The binder covers a largely helical surface of a PAS domain S-box protein from Nostoc sphaeroides, where aromatic and aliphatic side chains lie among a few charged ones. It is a 68-residue minibinder with three helices, the first of which supplies most of the interface. All structures and binding outcomes here are computational predictions, and none has been measured.

Target sequence: MGYLGEVTALISVPLFHFYDSLVLLSVLANASNSEKEVWLNRVNINQEKMQRWAHDAPMNYLHKFQLVEAEKARVLGQVLEAEEFYEQAIAGASENKFIQEEALAYELAAKFYLERGRLKINTVQLRIFGTNFRPVETRNFASLPRFLGLTELY

Starting binder sequence: SLGSMSPFEMMMKLKSASLSLVAKYGVDKDDEEAVVEMLKRYDKDKGLNYSDEEIRELAKISYEILQQ

Predicted structure:
Amino acid sequence: MGYLGEVTALISVPLFHFYDSLVLLSVLANASNSEKEVWLNRVNINQEKMQRWAHDAPMNYLHKFQLVEAEKARVLGQVLEAEEFYEQAIAGASENKFIQEEALAYELAAKFYLERGRLKINTVQLRIFGTNFRPVETRNFASLPRFLGLTELY
Amino acid sequence: SLGSMSPFEMMMKLKSASLSLVAKYGVDKDDEEAVVEMLKRYDKDKGLNYSDEEIRELAKISYEILQQ
């Protein structure tokens, strides 16, 4: 009975490393300096494996590798690199029809820009993300965020 | 406060939320009626009690977002 679970686990091994990295990066800001070093090293080891999988099967894994690189760049303060990786991850997830991972990539990218605040949206950022979104011009546009529970104004 | 999201950030969150529902309910995002049913299921699951007419209007917006 265990061998079927092991075959299923082998199929999901890249997903384990993908999410392991994302979890570590999501909590890195609250870590001590020694914890940060250990957790970043674990992320780097995961990424070495993911990079190999992305080389062998880019349609399945390249955008996963890139999304983790985007989050790594974010936590390291590498703003321009993070922006490029988010764009690549979104584009790859969309093209290869990984709907759930496309949604995740948009969410992480949105959080990244929100954390930067209103410092500025440079022309590169506007050009890249603005061309991927065409706002719907309807009176109900504000109603959809409310319906989906996305407003933070109460 | 005036710390609300910019229109650009809100569009990214709307895209993410719409795609998440597509994945959750296994919807064909290229079928507008399927997107209507998606939002009806969400409404029922959350107990929001929107009318069918209101949900159809919201689905038009969600569908357009999903096509971009």

Residues numbered 99 and above belong to the target, and those up to 68 to the binder. Each variant is compared with the baseline, the best design so far, which is initially the starting sequence.

M11E + L14A is expected to give a weaker binder. In the baseline, Met11 and Leu14 of helix 1 flank the target's Phe141, with Met11 also reaching Phe133 and Leu14 reaching Leu144, Pro145 and Leu150. The variant cannot be placed reliably. A charge and a shortened side chain probably suit this oily patch poorly, though their effects cannot be separated.

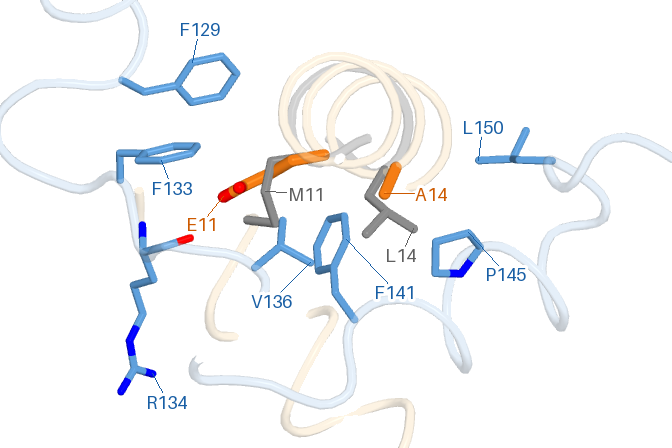
M11E + L14A near Phe133, Phe141, Pro145 and Leu150, with old side chains gray, new ones orange and target residues blue. Only one of the repeated predictions is pictured each time, with dashes for its possible hydrogen bonds; a bond that most other predictions lack is treated as absent in the text.

Y50R is also predicted to weaken binding. Tyr50, in the loop before helix 3, rests against the target's Phe147, and with arginine the binding mode becomes uncertain. The aromatic pairing may be hard to replace with a flexible cation.

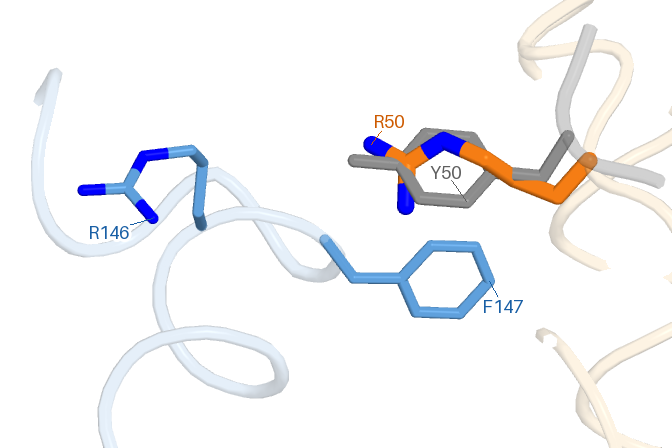
Y50R beside Arg146 and Phe147.

With F8K, a weaker binder is again expected. Phe8 of helix 1 meets the target's Phe129, whereas the lysine variant has no dependable placement, plausibly because this nonpolar contact accommodates a charge badly.

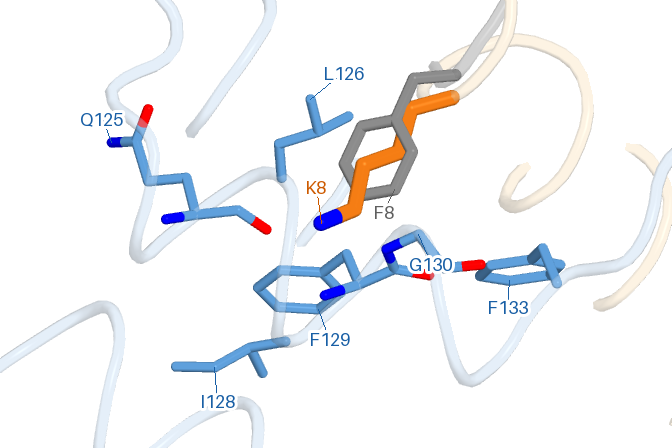
F8K overlaid on the baseline pose, near Phe129 and Phe133.

Y50R + I65K is expected to be a much weaker binder, and no trustworthy complex emerges. Ile65 in helix 3 only grazes the target's Leu144. Because the pair fares worse than Y50R alone, the lysine probably adds a penalty, perhaps by disturbing the binder's own packing.

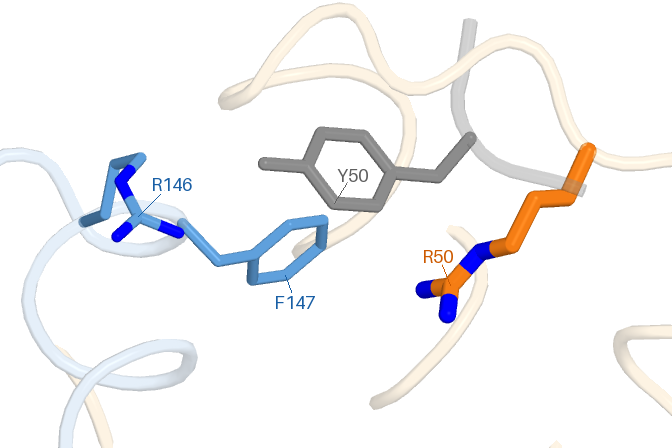
Y50R from the double variant, overlaid on the baseline pose beside Arg146 and Phe147.

F8M + I61E yields a predicted stronger binder and becomes the baseline. Met8 lies against Tyr113 and Gln125 instead of Phe129. In helix 3, Glu61 gives up isoleucine's packing with Val136, Asn140, Phe141 and Leu144, merely brushing Asn140 and Leu144. Elsewhere, Met5 reaches Tyr154, Ala17 reaches Leu148, and Glu9 hydrogen-bonds to the Leu114 backbone. Flexible methionine may help helix 1 settle, but neither change is isolated.

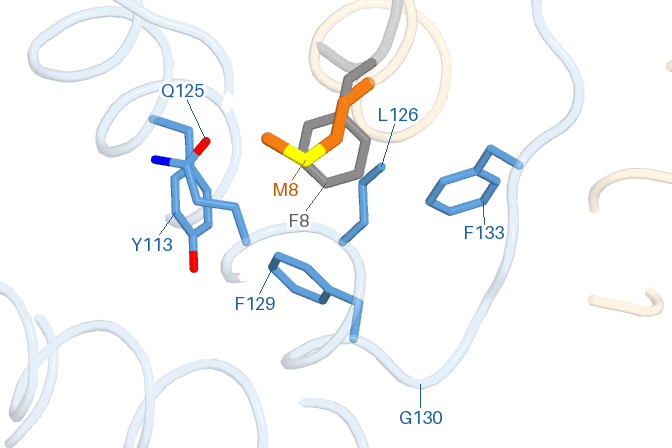
F8M among Tyr113, Gln125 and Phe129.

A much weaker binder is expected from L2M + L19Y, for which no convincing pose is found. Leu2, near the amino terminus, hardly meets Tyr154, while Leu19 of helix 1 nestles among Ile99, Glu102, Ala103 and Tyr106. Crowding by the tyrosine is a plausible cause, although L2M may contribute.

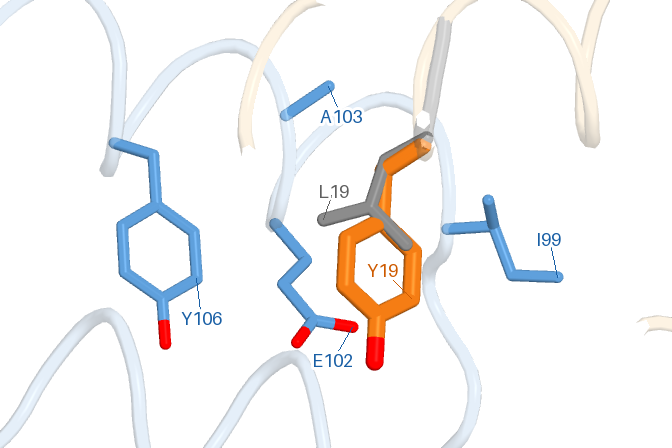
L19Y overlaid on the baseline pose, among Ile99, Glu102, Ala103 and Tyr106.

K13I + E61I is expected to be a stronger binder and is carried forward. In helix 1, Ile13 keeps lysine's contact with Ala110 and adds Leu150 and Tyr154. The restored Ile61 packs against Asn140, Phe141 and Leu144. Together, these replacements of charge with hydrocarbon appear to outweigh the lost contacts of Leu14 with Leu150 and Ala17 with Leu148.

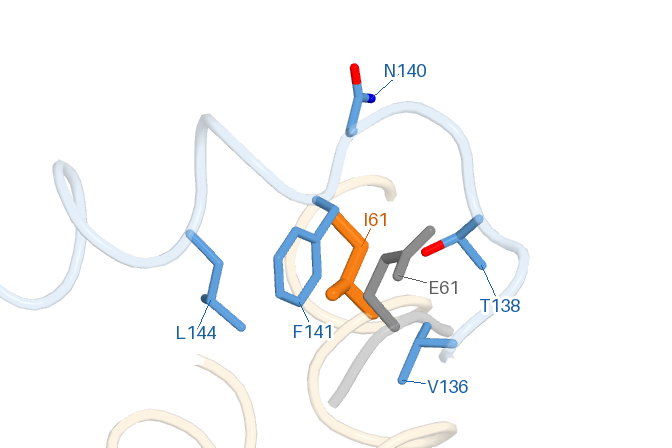
E61I beside Asn140, Phe141 and Leu144.

I13L strengthens predicted binding further and enters the baseline. Leu13 retains Ala110 and Tyr154 but releases Leu150, while Ala17 regains Leu148 and Ile61 regains Val136. The benefit may come from how the neighbours settle, or from leucine's greater preference for helices.

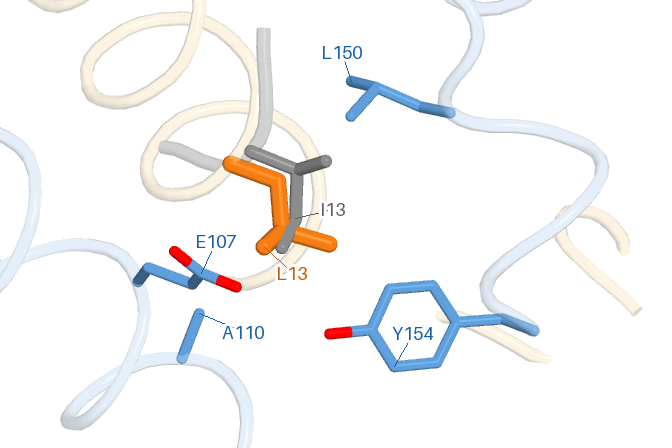
I13L near Ala110, Leu150 and Tyr154.

The L21R variant is expected to be a much weaker binder. Leu21 of helix 1 only skims the target's Leu148, yet arginine leaves the complex without a reliable arrangement. So slight a contact does not explain the size of the loss.

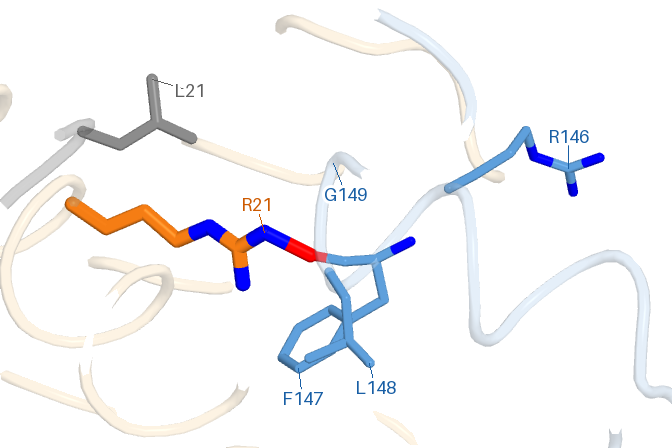
L21R near Phe147 and Leu148.

S16A gives a predicted weaker binder. Ser16, midway along helix 1, hydrogen-bonds to the Ala103 backbone and packs against Ala103, Tyr106 and Glu107. Alanine keeps only Tyr106 and Glu107, and Met11 parts from Phe129. Looser seating against Ala103 may account for the decline.

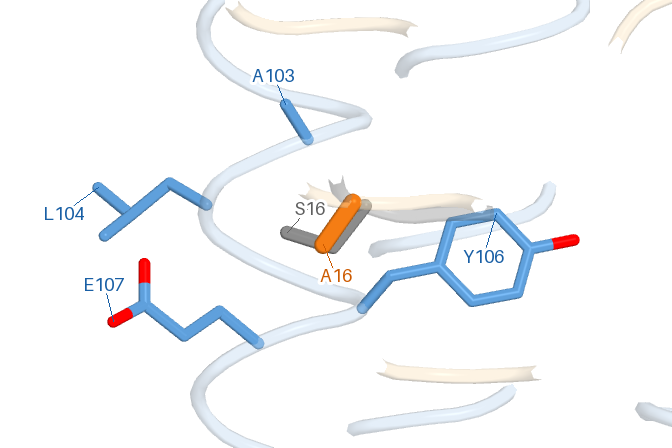
S16A beside Ala103, Tyr106 and Glu107.

For S4A + A23I, the expectation is a weaker binder. The backbone hydrogen bond from loop residue Ser4 to Arg118 fades to a glancing contact. Ile23 of helix 1 adds Ile99 to alanine's contact with Gln100, and Met11, Met12 and Lys15 gain partners. However, Ala17 loses Leu148, Leu19 loses Tyr106 and Val22 loses Ile99, suggesting a less favourable seating of the helix.

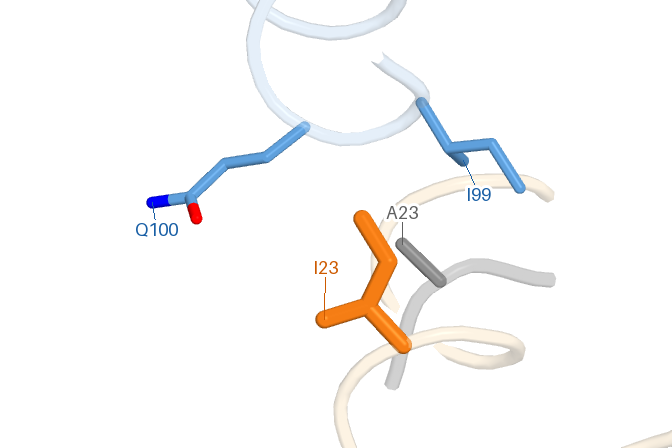
A23I beside Ile99 and Gln100.

E9V is expected to make a much stronger binder and becomes the baseline. Glu9 of helix 1 lies against Tyr113, Leu114 and Arg118. Valine keeps the first two and exchanges Arg118 for Ala110, so a compact nonpolar group probably suits this hydrophobic site better than a carboxylate. Met11 also trades Phe129 for Val136, and the terminal Gln68 hydrogen-bonds to the Arg134 backbone.

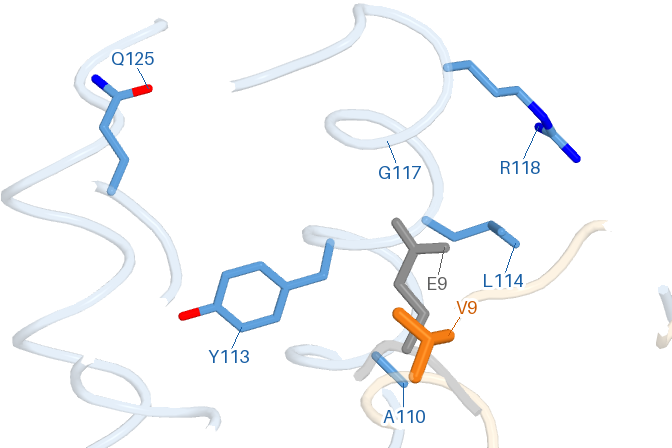
E9V among Ala110, Tyr113, Leu114 and Arg118.

V9I + K15F is predicted to be a much weaker binder. Ile9 loses Ala110, while Phe15 in helix 1 adds Phe133 to lysine's contact with Tyr106. The binder shifts: Met10 and Leu14 leave Phe141, and Leu14 also leaves Pro145, although Met10 gains Leu144 and Tyr50 gains Arg146 and a hydrogen bond to the Ser143 backbone. Added bulk at either position could be displacing the helix.

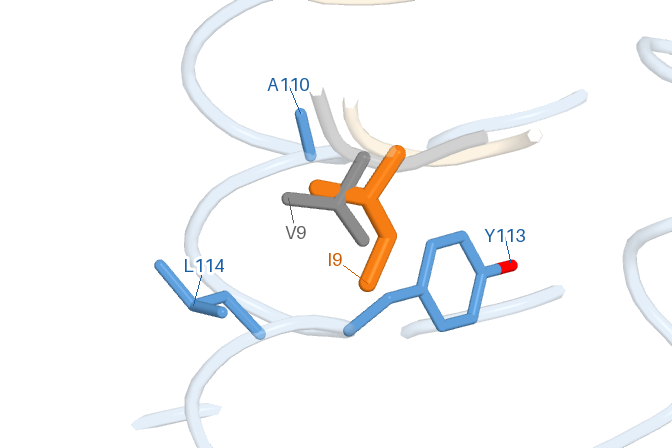
V9I near Ala110, Tyr113 and Leu114.

On the Val9 baseline, S16A is expected to bind about equally well, and serine stays. The hydrogen bond disappears again, but this time alanine preserves packing with Ala103, Tyr106 and Glu107. The bond therefore seems dispensable when close packing survives.

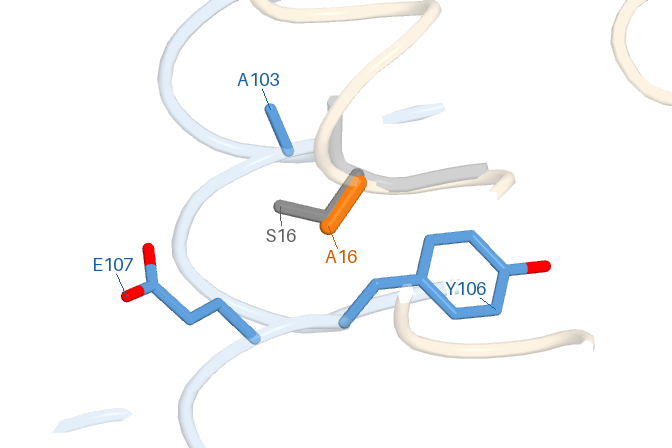
S16A on the Val9 baseline, beside Ala103, Tyr106 and Glu107.

L13I leaves predicted binding essentially unchanged, so leucine is retained. Ile13 adds Leu150 to Ala110 and Tyr154, while Leu14 loses Leu150 and Ala17 loses Leu148. Leucine's earlier advantage appears to depend on the surrounding sequence.

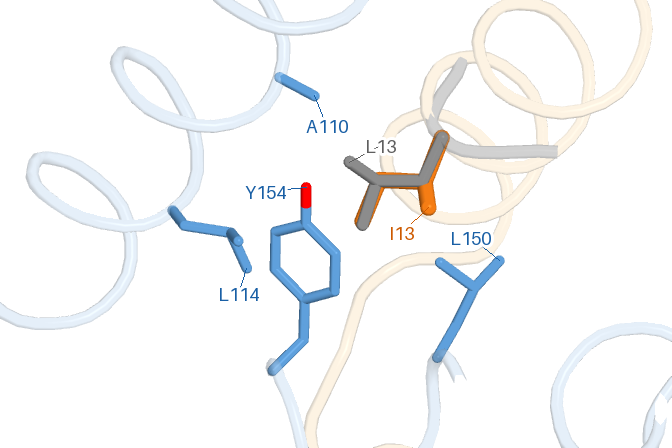
L13I near Ala110, Leu150 and Tyr154.

G3D is expected to be neither a stronger nor a weaker binder and is not kept. Neither residue makes a lasting target contact from this position in the amino-terminal loop.

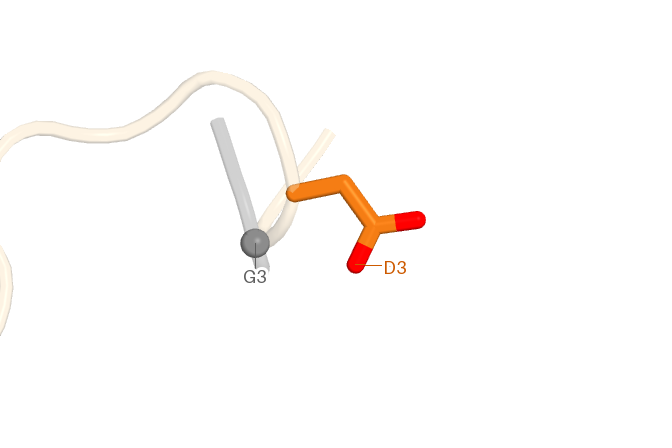
G3D, with no target residue close enough to be drawn.

With S20R, expected binding stays about level, and the baseline stands. Ser20 of helix 1 lightly touches Ala103, whereas arginine forms a salt bridge with Glu107. The costs of desolvating and ordering the long side chain may cancel that attraction.

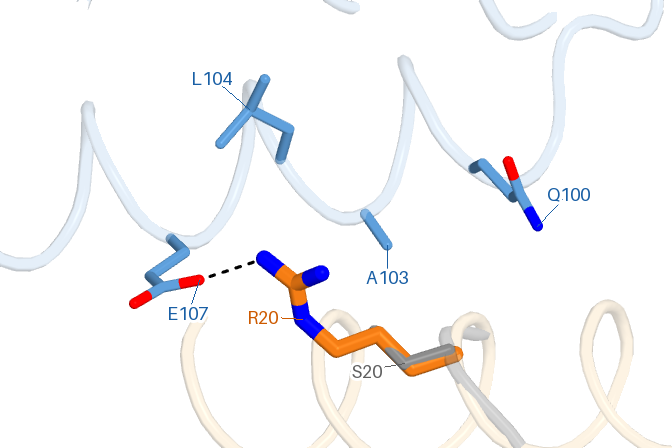
S20R near Ala103 and Glu107.

M8I + L19I is expected to be a much weaker binder. Met8 rests on Phe129 in this baseline, but Ile8 finds no steady partner. Ile19 keeps all of leucine's contacts, while Ala17 loses Leu148 and Val22 loses Ile99. Isoleucine may lack the reach needed at position 8, and branching close to the backbone could strain the helix at either site.

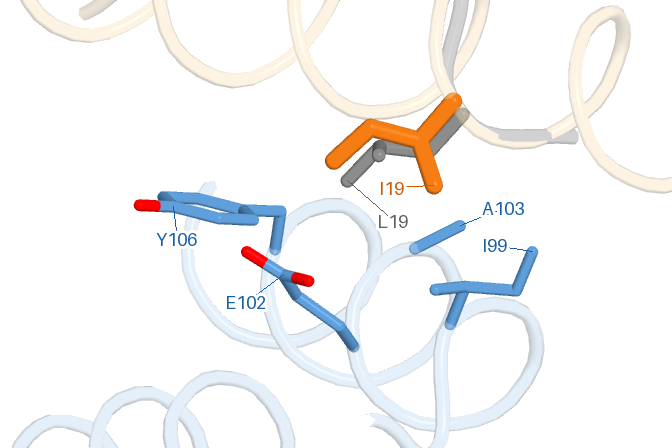
L19I among Ile99, Glu102, Ala103 and Tyr106.

Y42M + L48F likewise produces a much weaker predicted binder. Met42 in helix 2 still packs against Phe147 and Leu148 but cannot make tyrosine's hydrogen bonds to their backbone. Phe48, in the following loop, contacts Phe147 as leucine does. Ile55 gains Phe147 and Glu57 hydrogen-bonds to Asn140, while Ala23 loses Ile99. The missing hydroxyl is a likely cause, though the larger Phe48 may share responsibility.

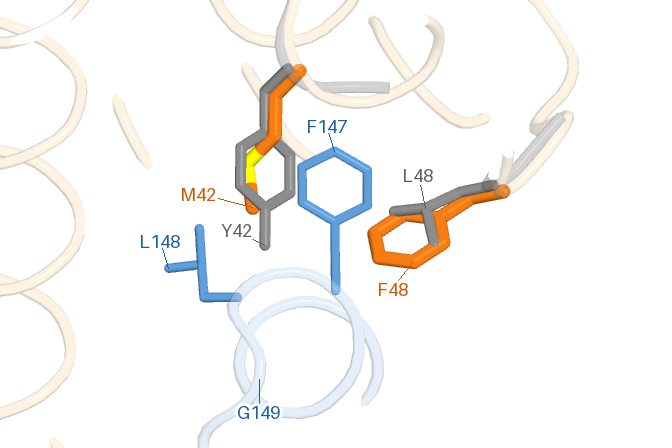
Y42M + L48F around Phe147 and Leu148.

The best design overall is the baseline established by E9V, carrying F8M + E9V + K13L relative to the start. It has a confidently modelled interface and is expected to be a much stronger binder than the starting design.

Final binder sequence: SLGSMSPMVMMMLLKSASLSLVAKYGVDKDDEEAVVEMLKRYDKDKGLNYSDEEIRELAKISYEILQQ

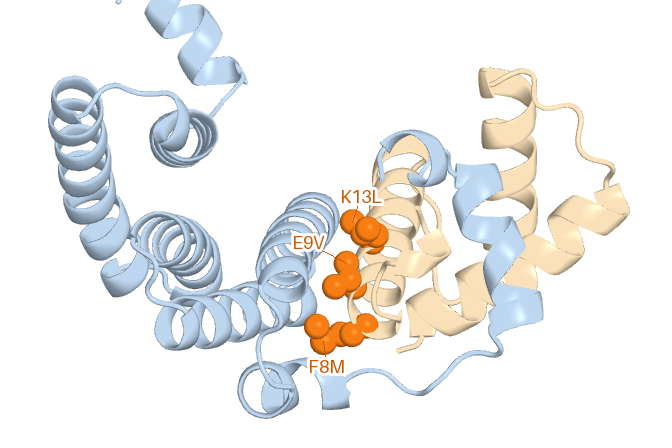
The final complex, with the target pale blue, the binder pale orange and side chains that differ from the start as orange spheres.

The predictions favor a closely fitted hydrophobic face on helix 1. This means flexible methionine at position 8 against Phe129, compact valine at 9 against Ala110, Tyr113 and Leu114, and leucine or isoleucine at 13 beside Tyr154. Met10, Met11 and Leu14 cover the Phe141 patch, Met12 spans Tyr106 to Phe133, and a small residue at 16 and leucine at 19 sit against Ala103 and Tyr106. Outside this helix, the favored design surrounds Phe147 with Tyr42, Leu48, Tyr50 and Leu58, keeps Tyr42's hydrogen bonds to the target backbone, and sets Ile61 against Phe141 and Leu144.

The predictions generally disfavor charge at these nonpolar contacts, and also at the peripheral positions 21 and 65. Extra bulk at 9, 15, 19, 23 or 48 calls for caution, although each enlargement accompanies another change. Charge at position 3 or 20 is tolerated but brings no expected gain.